Side-chain replacements in a nanobody modelled against a cyanobacterial response regulator

Target, a response regulator from Cyanophyceae (possibly a single domain): MITVLVIEDNLDFQKVLVTWLYLENFFVLTAENGAVGLQMIRTEQPDMVLCDLHMPILNGMSLLKLIRQEPKIASTFFFIMTAGCEDAAYQEAQRYRVDGWIDKSRIWERIPEIIAGRFR

Starting binder, a 119-residue nanobody: EVQLVESGGGVVQPGGSLRLSCAASGSISDDNVRAWYRQAPGKQRELVALILTTGTAYSADSVKGRFTISRVNAKDTVYLQMNSLRPEDTALYYCYMLIFEGGRLRDYWGQGTLVTVSS

Computed backbone of the complex, before any changes:
């Protein structure tokens, strides 16, 4: 059973994504900010993280940097979700070996592609 | 225990309209998502539309602009208004509820209502 952690501060979007993932037979964990997300990555070691770029408290870029520096969780399969054009943030995320960069409007087609490529 | 009962299915000609409804009864947390799914013969079940308690809604691309989901929270009832129906919309339509309860997810399915679009 594949466990997915969704880190998203927009609770409406979070619920939409959780509902979709649940019906695709994933175990779904949720966090409303990066600080909660970081703690859950440490304790639950999910198979995949979907993390919003812009969040209060600890944003997606800062979270990516932190997990890549912590040996136990450095290899976490980590995707950043964004609603807009973020060229500078994208280049920085690649420097920290982000596993993918997902436009929120395209997430329904991208997640099946990612799953097929990694967890088949 | 939650029960979901669909109604409004039937036979309609292409270009026609139908309105599906789904009444929920039982112990229902306010923190829930209501949805419609459909399954055509020989195909996998697919999401048609969903709606949150807040009224925020999503529709699949295949029905966007033609189908509208709505809900009346006071009645625990959700509707699917289906316009400009096409033969490919023929399917068994299920209502669905996902409840967020104390960090747990519980889901419920209706038994389905058949929609047939034929000339």
């Amino acid at each position: 059973m594949i466990t997915v952690l969704v880190i998203e501060d927009n609770l409406d979007f979070q619920k939409v994504l959780v509902t979709w993932l649940y019906l695709e037979n994933f175990f779904v964990l949720t966090a409303e900010n990066g600080a909660v997300g970081l703690q859950m990555i440490r304790t639950e070691q999910p198979d995949m993280v979907l993390c919003d770029l812009h969040m209060p408290i600890l944003n997606g870029m800062s979270l990516l940097k932190l997990i890549r520096q912590e040996p136990k969780i450095a290899s976490t399969f980590f995707f950043i979700m964004t609603a807009g054009c973020e060229d500078a943030a994208y280049q920085e995320a690649q420097r920290y070996r982000v596993d993918g960069w997902i436009d929120k409007s395209r997430i329904w087609e991208r997640i099946p592609e990612i799953i097929a490529g990694r967890f088949r | 225990e939650v029960q979901l009962v669909e109604s409004g299915g039937g036979v309609v000609q292409p270009g026609g309209s139908l309105r599906l409804s789904c009444a929920a009864s039982g112990s229902i947390s306010d923190d829930n998502v209501r949805a419609w799914y459909r399954q055509a013969p020989g195909k996998q079940r697919e999401l048609v539309a969903l709606i949150l308690t807040t009224g925020t809604a999503y529709s699949a691309d295949s029905v966007k602009g033609r189908f509208t989901i709505s809900r009346v929270n006071a009645k625990d009832t959700v509707y699917l208004q289906m316009n400009s129906l096409r033969p490919e919309d023929t399917a068994l339509y299920y209502c669905y509820m996902l409840i967020f309860e104390g960090g747990r997810l519980r889901d419920y399915w209706g038994q389905g209502t058949l929609v047939t679009v034929s000339s």

The site consists of target residues D12, F13, K15, V16, V18, T19, W20, Y22, L23, E24 and W108 in helices, N25 in a loop and V28 in a strand. All structures and outcomes here are computed predictions, and none is measured. Numbering is sequential along each chain, with no antibody scheme applied. Each mutant is built on and compared with the baseline, the best design up to that point. The first baseline is the starting nanobody, which has no reliable modelled position on the target.

The first mutant combines L50N and Y58T in CDR2 with D107E in CDR3 and is disfavored by the calculation. It trades two large, mostly nonpolar side chains for smaller polar ones and lengthens an acid. Neither design docks convincingly, so no contacts explain the difference.

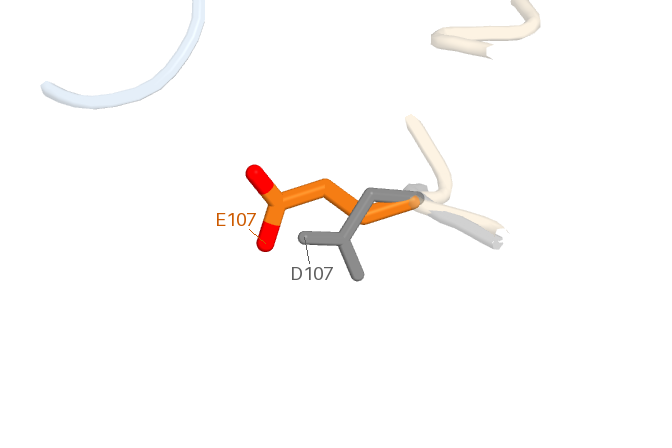
D107E, with the old binder laid onto the new pose, the old side chain gray and the new one orange; target residues, blue in the close-ups, are too distant to appear here. In every panel, a dashed line is a polar contact in that particular model; a bond that most other predictions lack is treated as absent in the text.

V33T in CDR1, L50I and A57S in CDR2, and G102R in CDR3 are together predicted to be advantageous and become the baseline. A well-defined complex now appears. Binder T33 rests against target T19 and hydrogen-bonds to it, using a hydroxyl that the similarly shaped valine lacks. Binder I50 makes a hydrophobic contact with target V16, while S57 and R102 have no consistent partners. T33 and I50 are the likelier contributors, although neither is tested alone.

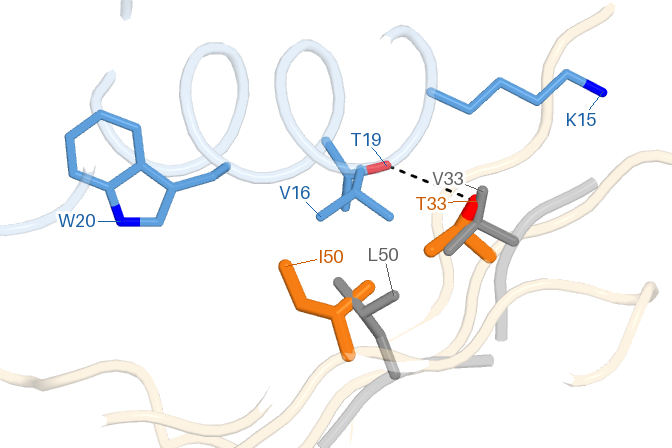
L50I and V33T with target K15, V16, T19 and W20.

The CDR3 pair Y96H and D107Y underperforms badly in silico. In the baseline, binder Y96 lies against target L23 and binder D107 against target Y22, but the mutant cannot be placed reliably. A smaller, more polar histidine may cover the leucine poorly, or the new tyrosine may crowd its neighbors.

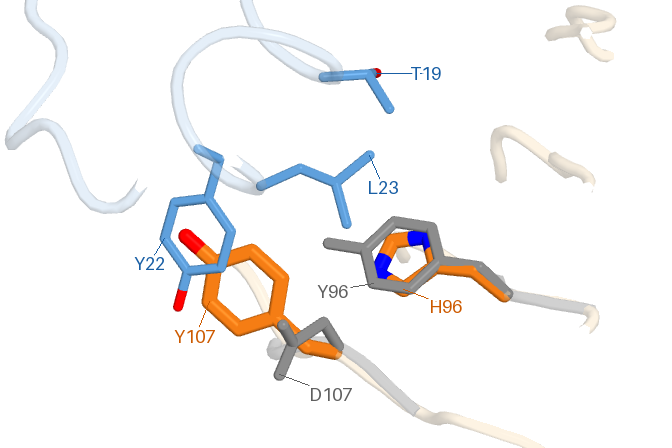
Y96H and D107Y laid onto the earlier design's pose, with target T19, Y22 and L23.

Y58F with F100M is strongly disfavored by the calculation, and the docking again becomes uncertain. Binder Y58 in CDR2 had touched target F13, V16 and W108, and F100 in CDR3 had lain against target K15. The replacements remove a hydroxyl from one position and a rigid ring from the other. Either loss could matter, even though both side chains remain hydrophobic.

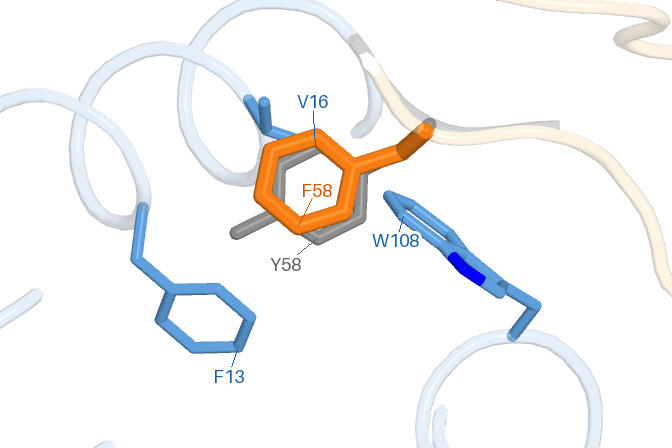
Y58F with target F13, V16 and W108.

L52P, alone in CDR2, outperforms the baseline in silico and is carried forward. Leucine touched target D12, K15 and V16, whereas proline touches only D12 and V16. Binder Y96 gains a contact with target T19, but T56 loses its hydrogen bond and contact with target D12, and the L105 backbone loses its hydrogen bond to target Y22. These contacts do not account for the improvement. A more compact residue may simply fit better here.

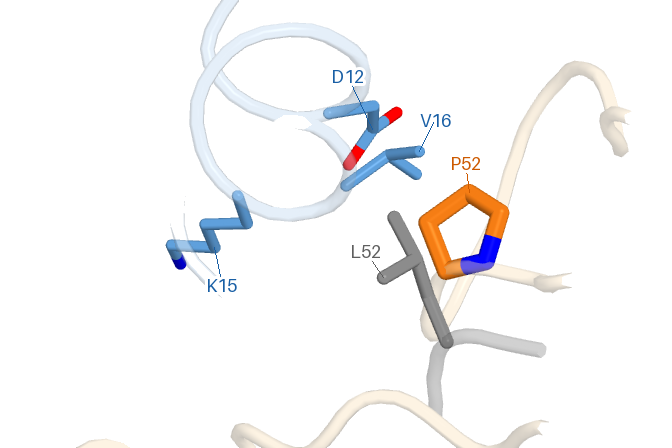
L52P with target D12, K15 and V16.

P52V, at the same position, is favored by the calculation and becomes the baseline. Valine contacts target D12 and K15. Nearby, binder T54 now touches D12, and T56 recovers both its contact and its hydrogen bond with that aspartate. Valine plausibly keeps the benefit of a small side chain while freeing the backbone from proline's ring, letting the loop settle around D12.

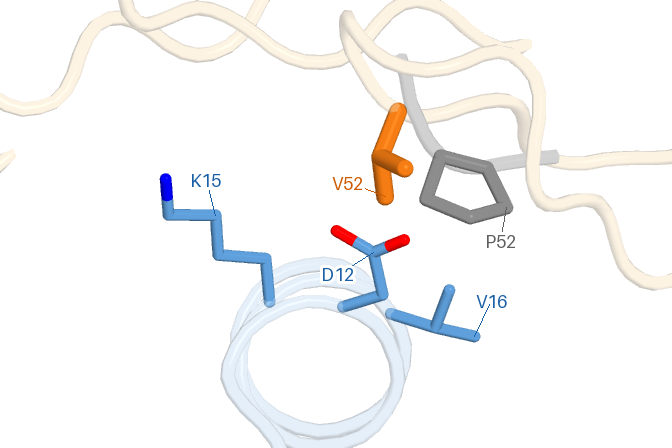
P52V with target D12, K15 and V16.

A mutant carrying T33W, V52M, L105T and D107L is predicted to be severely damaged and has no dependable binding position. In the baseline, binder T33 hydrogen-bonds to target T19, V52 meets target D12 and K15, and L105 and D107 in CDR3 both touch target Y22, with L105 also bonding through its backbone. Crowding by tryptophan and methionine against the helix is a reasonable explanation, but the four effects cannot be separated.

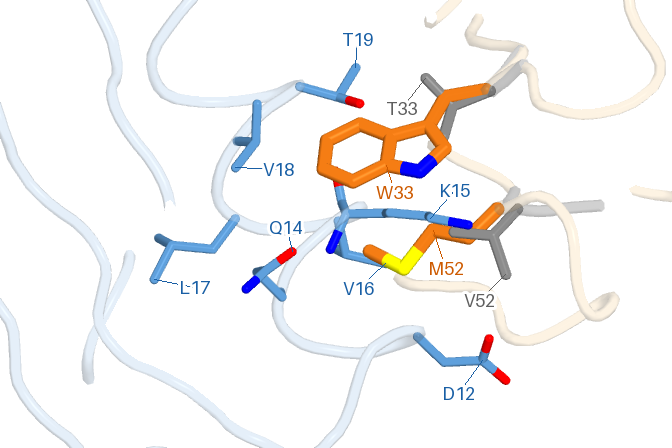
T33W and V52M laid onto the earlier design's pose, with target D12, Q14, K15, V16, L17, V18 and T19.

The calculation heavily disfavors D31W combined with Y58M and yields no trustworthy complex. Binder D31 in CDR1 had formed a salt bridge with target K15, which tryptophan cannot do. Methionine also removes the ring that binder Y58 held against target V16 and W108. Either or both could be responsible.

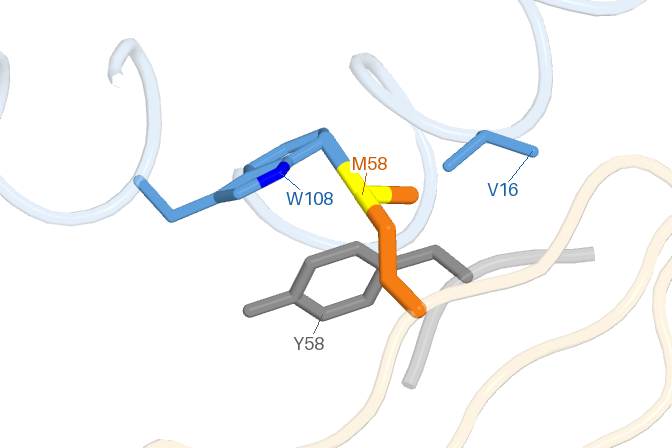
Y58M with target V16 and W108.

F100W on its own underperforms in silico. Tryptophan touches the same target residues as phenylalanine, K15 and V18, while two hydrogen bonds disappear elsewhere: binder T33 to target T19, and the binder L105 backbone to target Y22. In this background, the larger ring may shift the loops without gaining a new partner.

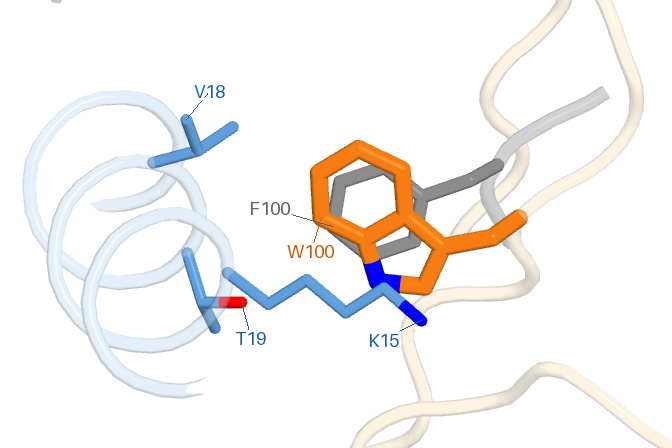
F100W with target K15, V18 and T19.

Together, I50L, V52L, T56V and F100L are predicted to be highly damaging, and the binder's placement becomes unreliable. Baseline I50 spans target V16, T19 and W20, V52 meets target D12 and K15, and F100 covers target K15 and V18. The leucines change the shape of all three contacts, and valine lacks the hydroxyl with which binder T56 bonds to target D12. Hydrophobic character alone seems insufficient to preserve the fit.

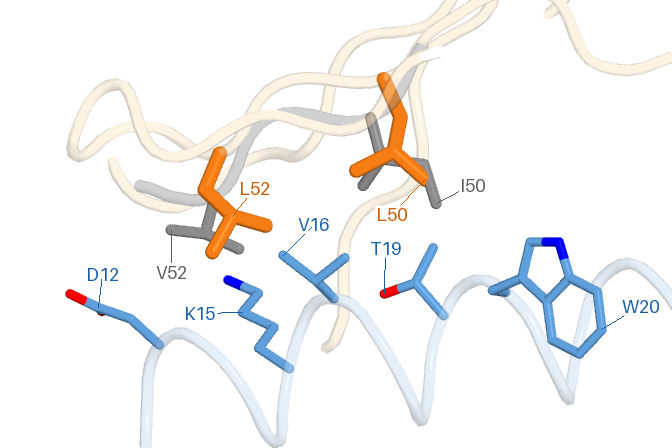
V52L and I50L with target D12, K15, V16, T19 and W20.

The single replacement T33D is strongly disfavored by the calculation. Like threonine, aspartate touches and hydrogen-bonds to target T19, and it adds a contact and salt bridge with target K15. However, binder L47 loses target W20, and the L105 backbone bond to target Y22 breaks. The cost of partly burying a charge may outweigh the new pairing, particularly as binder D31 already serves that lysine in the baseline.

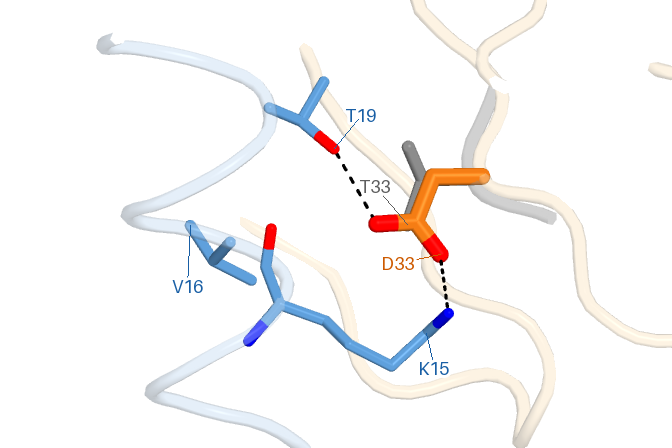
T33D with target K15, V16 and T19.

T56Y, F100W and D107L jointly outperform the baseline in silico and replace it. Binder Y56 gives up threonine's hydrogen bond to target D12 but spreads its ring across D12, F13 and V16. L107 keeps target Y22 and adds L23, a nonpolar pair better suited to leucine than to aspartate. W100 still meets target K15 and V18. Elsewhere, framework R45 gains a hydrogen bond to the target L23 backbone, binder W109 loses contact with L23, and the L105 backbone bond to Y22 is lost. Since F100W alone was disfavored, the gain probably comes from the other replacements or from the combination.

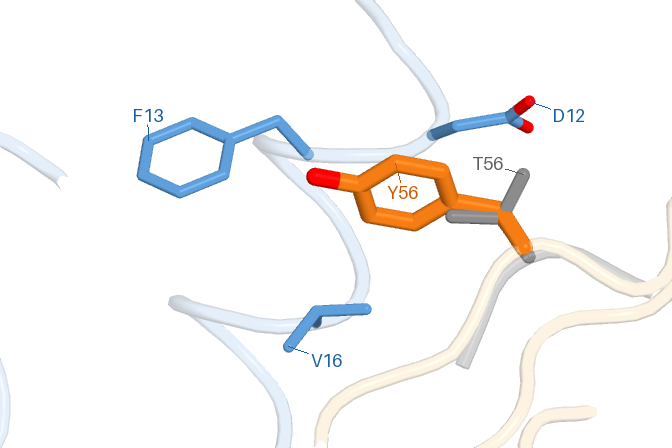
T56Y with target D12, F13 and V16.

R34M in CDR1 with L105F in CDR3 is predicted to be advantageous, and both are kept. Binder L105 touched only target Y22, whereas phenylalanine reaches V18, Y22 and V28, covering more of this hydrophobic patch. Target V16 also gains a contact from binder Y58 and loses one from V52. Neither residue at position 34 consistently touches the target, so F105 is the more evident cause, though an indirect effect of M34 remains possible.

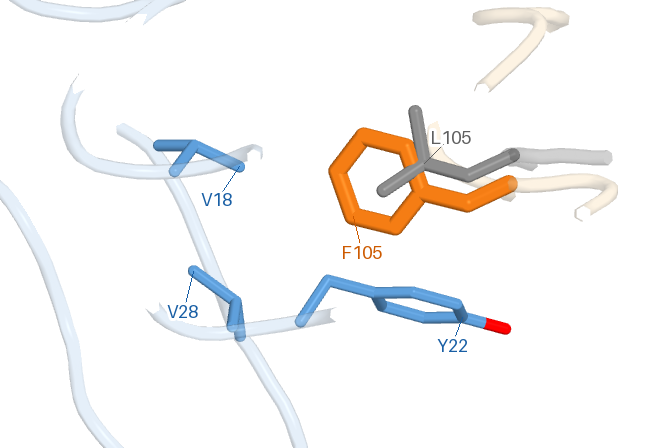
L105F with target V18, Y22 and V28.

T33H underperforms by a wide margin in silico. Histidine touches target K15 and T19 but does not reproduce threonine's hydrogen bond to T19. Binder W100 loses both target K15 and V18, and V52 shifts from target D12 to V16. The ring appears too bulky, displacing its neighbors from the helix.

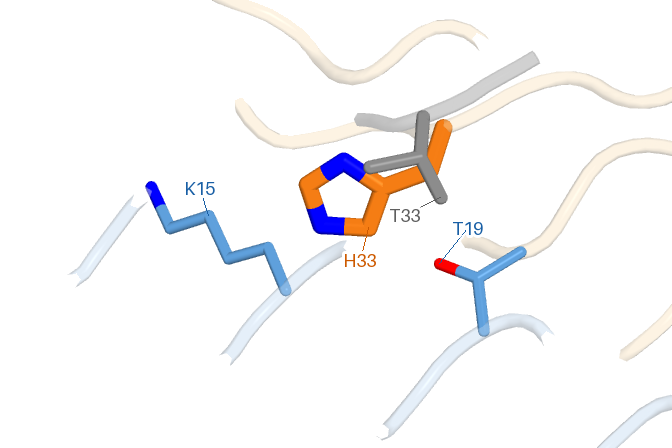
T33H with target K15 and T19.

Three CDR2 replacements, I50F, Y56N and Y58E, are predicted to be very damaging and leave no credible docking. The baseline residues all converge on target V16, and between them also cover D12, F13, T19, W20 and W108. Asparagine and glutamate put polar groups on this largely nonpolar surface, and phenylalanine may be too large for position 50.

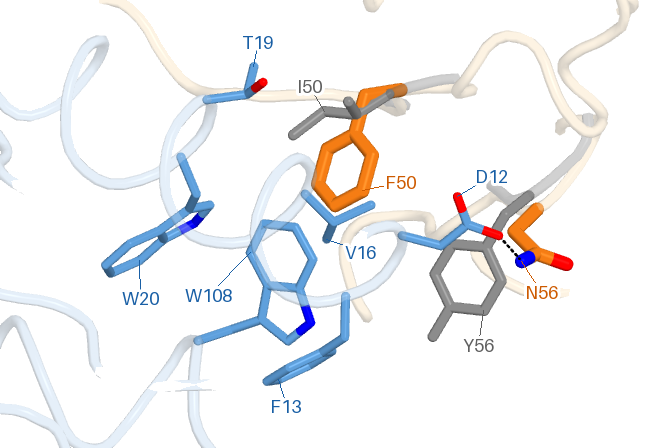
I50F and Y56N with target D12, F13, V16, T19, W20 and W108.

The calculation strongly disfavors T33L. Leucine touches target K15 and T19 but cannot supply threonine's side-chain hydrogen bond. Framework Y37 also loses its bond to target E24, binder I50 loses target W20, and V52 loses target K15. With the aspartate and histidine results, this suggests that position 33 needs to be small, uncharged and able to hydrogen-bond all at once.

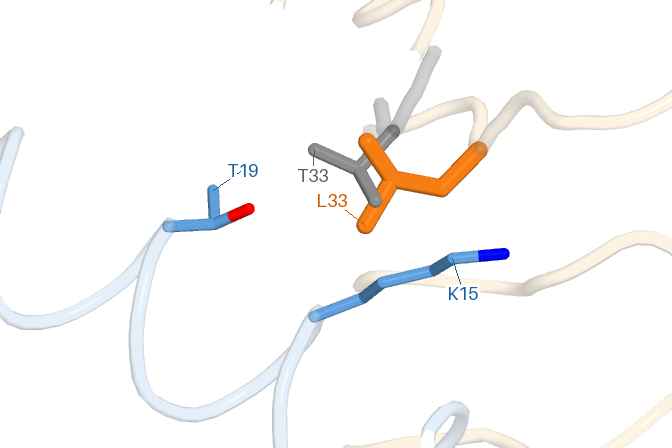
T33L with target K15 and T19.

The combination of I50L, Y56V, F105I and L107R greatly underperforms in silico. Each position gives up target partners: 50 loses T19, 56 loses F13, 105 loses V18 and V28, and 107 loses L23, although arginine adds a hydrogen bond to Y22. Binder L47 moves from target W20 to L23, V52 gains V16 and Y58 gains W20, but the framework hydrogen bonds from Y37 and R45 both vanish. Poorer hydrophobic coverage and those lost bonds probably outweigh the gains.

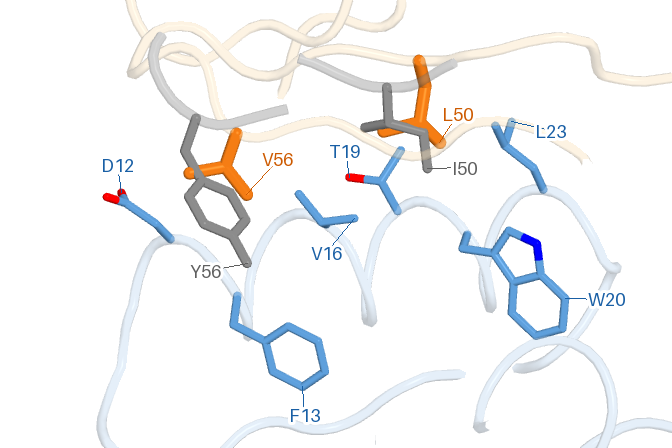
I50L and Y56V with target D12, F13, V16, T19, W20 and L23.

The best design overall is the baseline established by R34M and L105F. It is favored far above the starting nanobody by the calculation and has a confidently predicted interface. It carries V33T, R34M, L50I, L52V, T56Y, A57S, F100W, G102R, L105F and D107L.

Final sequence: EVQLVESGGGVVQPGGSLRLSCAASGSISDDNTMAWYRQAPGKQRELVAIIVTTGYSYSADSVKGRFTISRVNAKDTVYLQMNSLRPEDTALYYCYMLIWERGRFRLYWGQGTLVTVSS

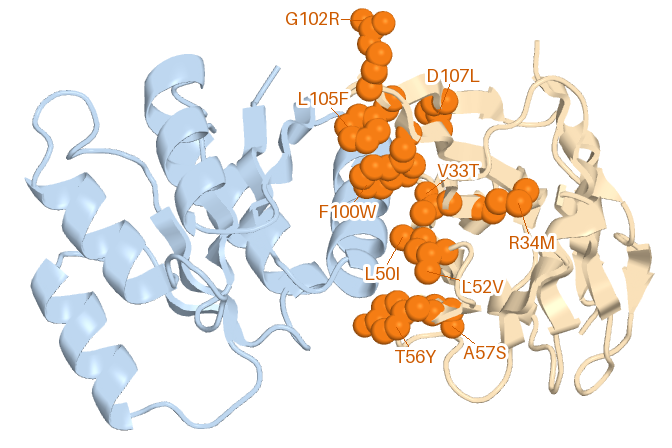
The whole final complex, with the target pale blue, the binder pale orange and side chains that differ from the start as orange spheres.

The predictions favor a binder that covers the target's helical face from D12 to E24 with well-fitted hydrophobic side chains and a few polar anchors. The clearest preferences are threonine at binder position 33, bonded to target T19, and a compact valine at 52, beside target D12 and K15. Evidence from combined replacements supports I50, Y56 and Y58 around target V16, with F13, W20 and W108 nearby. It likewise supports F105 over target V18, Y22 and V28, and L107 over Y22 and L23. An aromatic ring at 100 covers target K15 and V18, though tryptophan is favored only in combination. Binder Y96, L98 and framework L47 complete the nonpolar cover. The remaining modelled anchors pair binder D31 with target K15, T54 with D12, Y37 with E24, and R45 with the L23 backbone.

The predictions argue against bulk or charge at position 33 and, less directly, against longer side chains at 52, loss of the aromatic rings, and polar groups over the hydrophobic patches. An extra salt bridge or hydrogen bond is not expected to help when the surrounding fit suffers.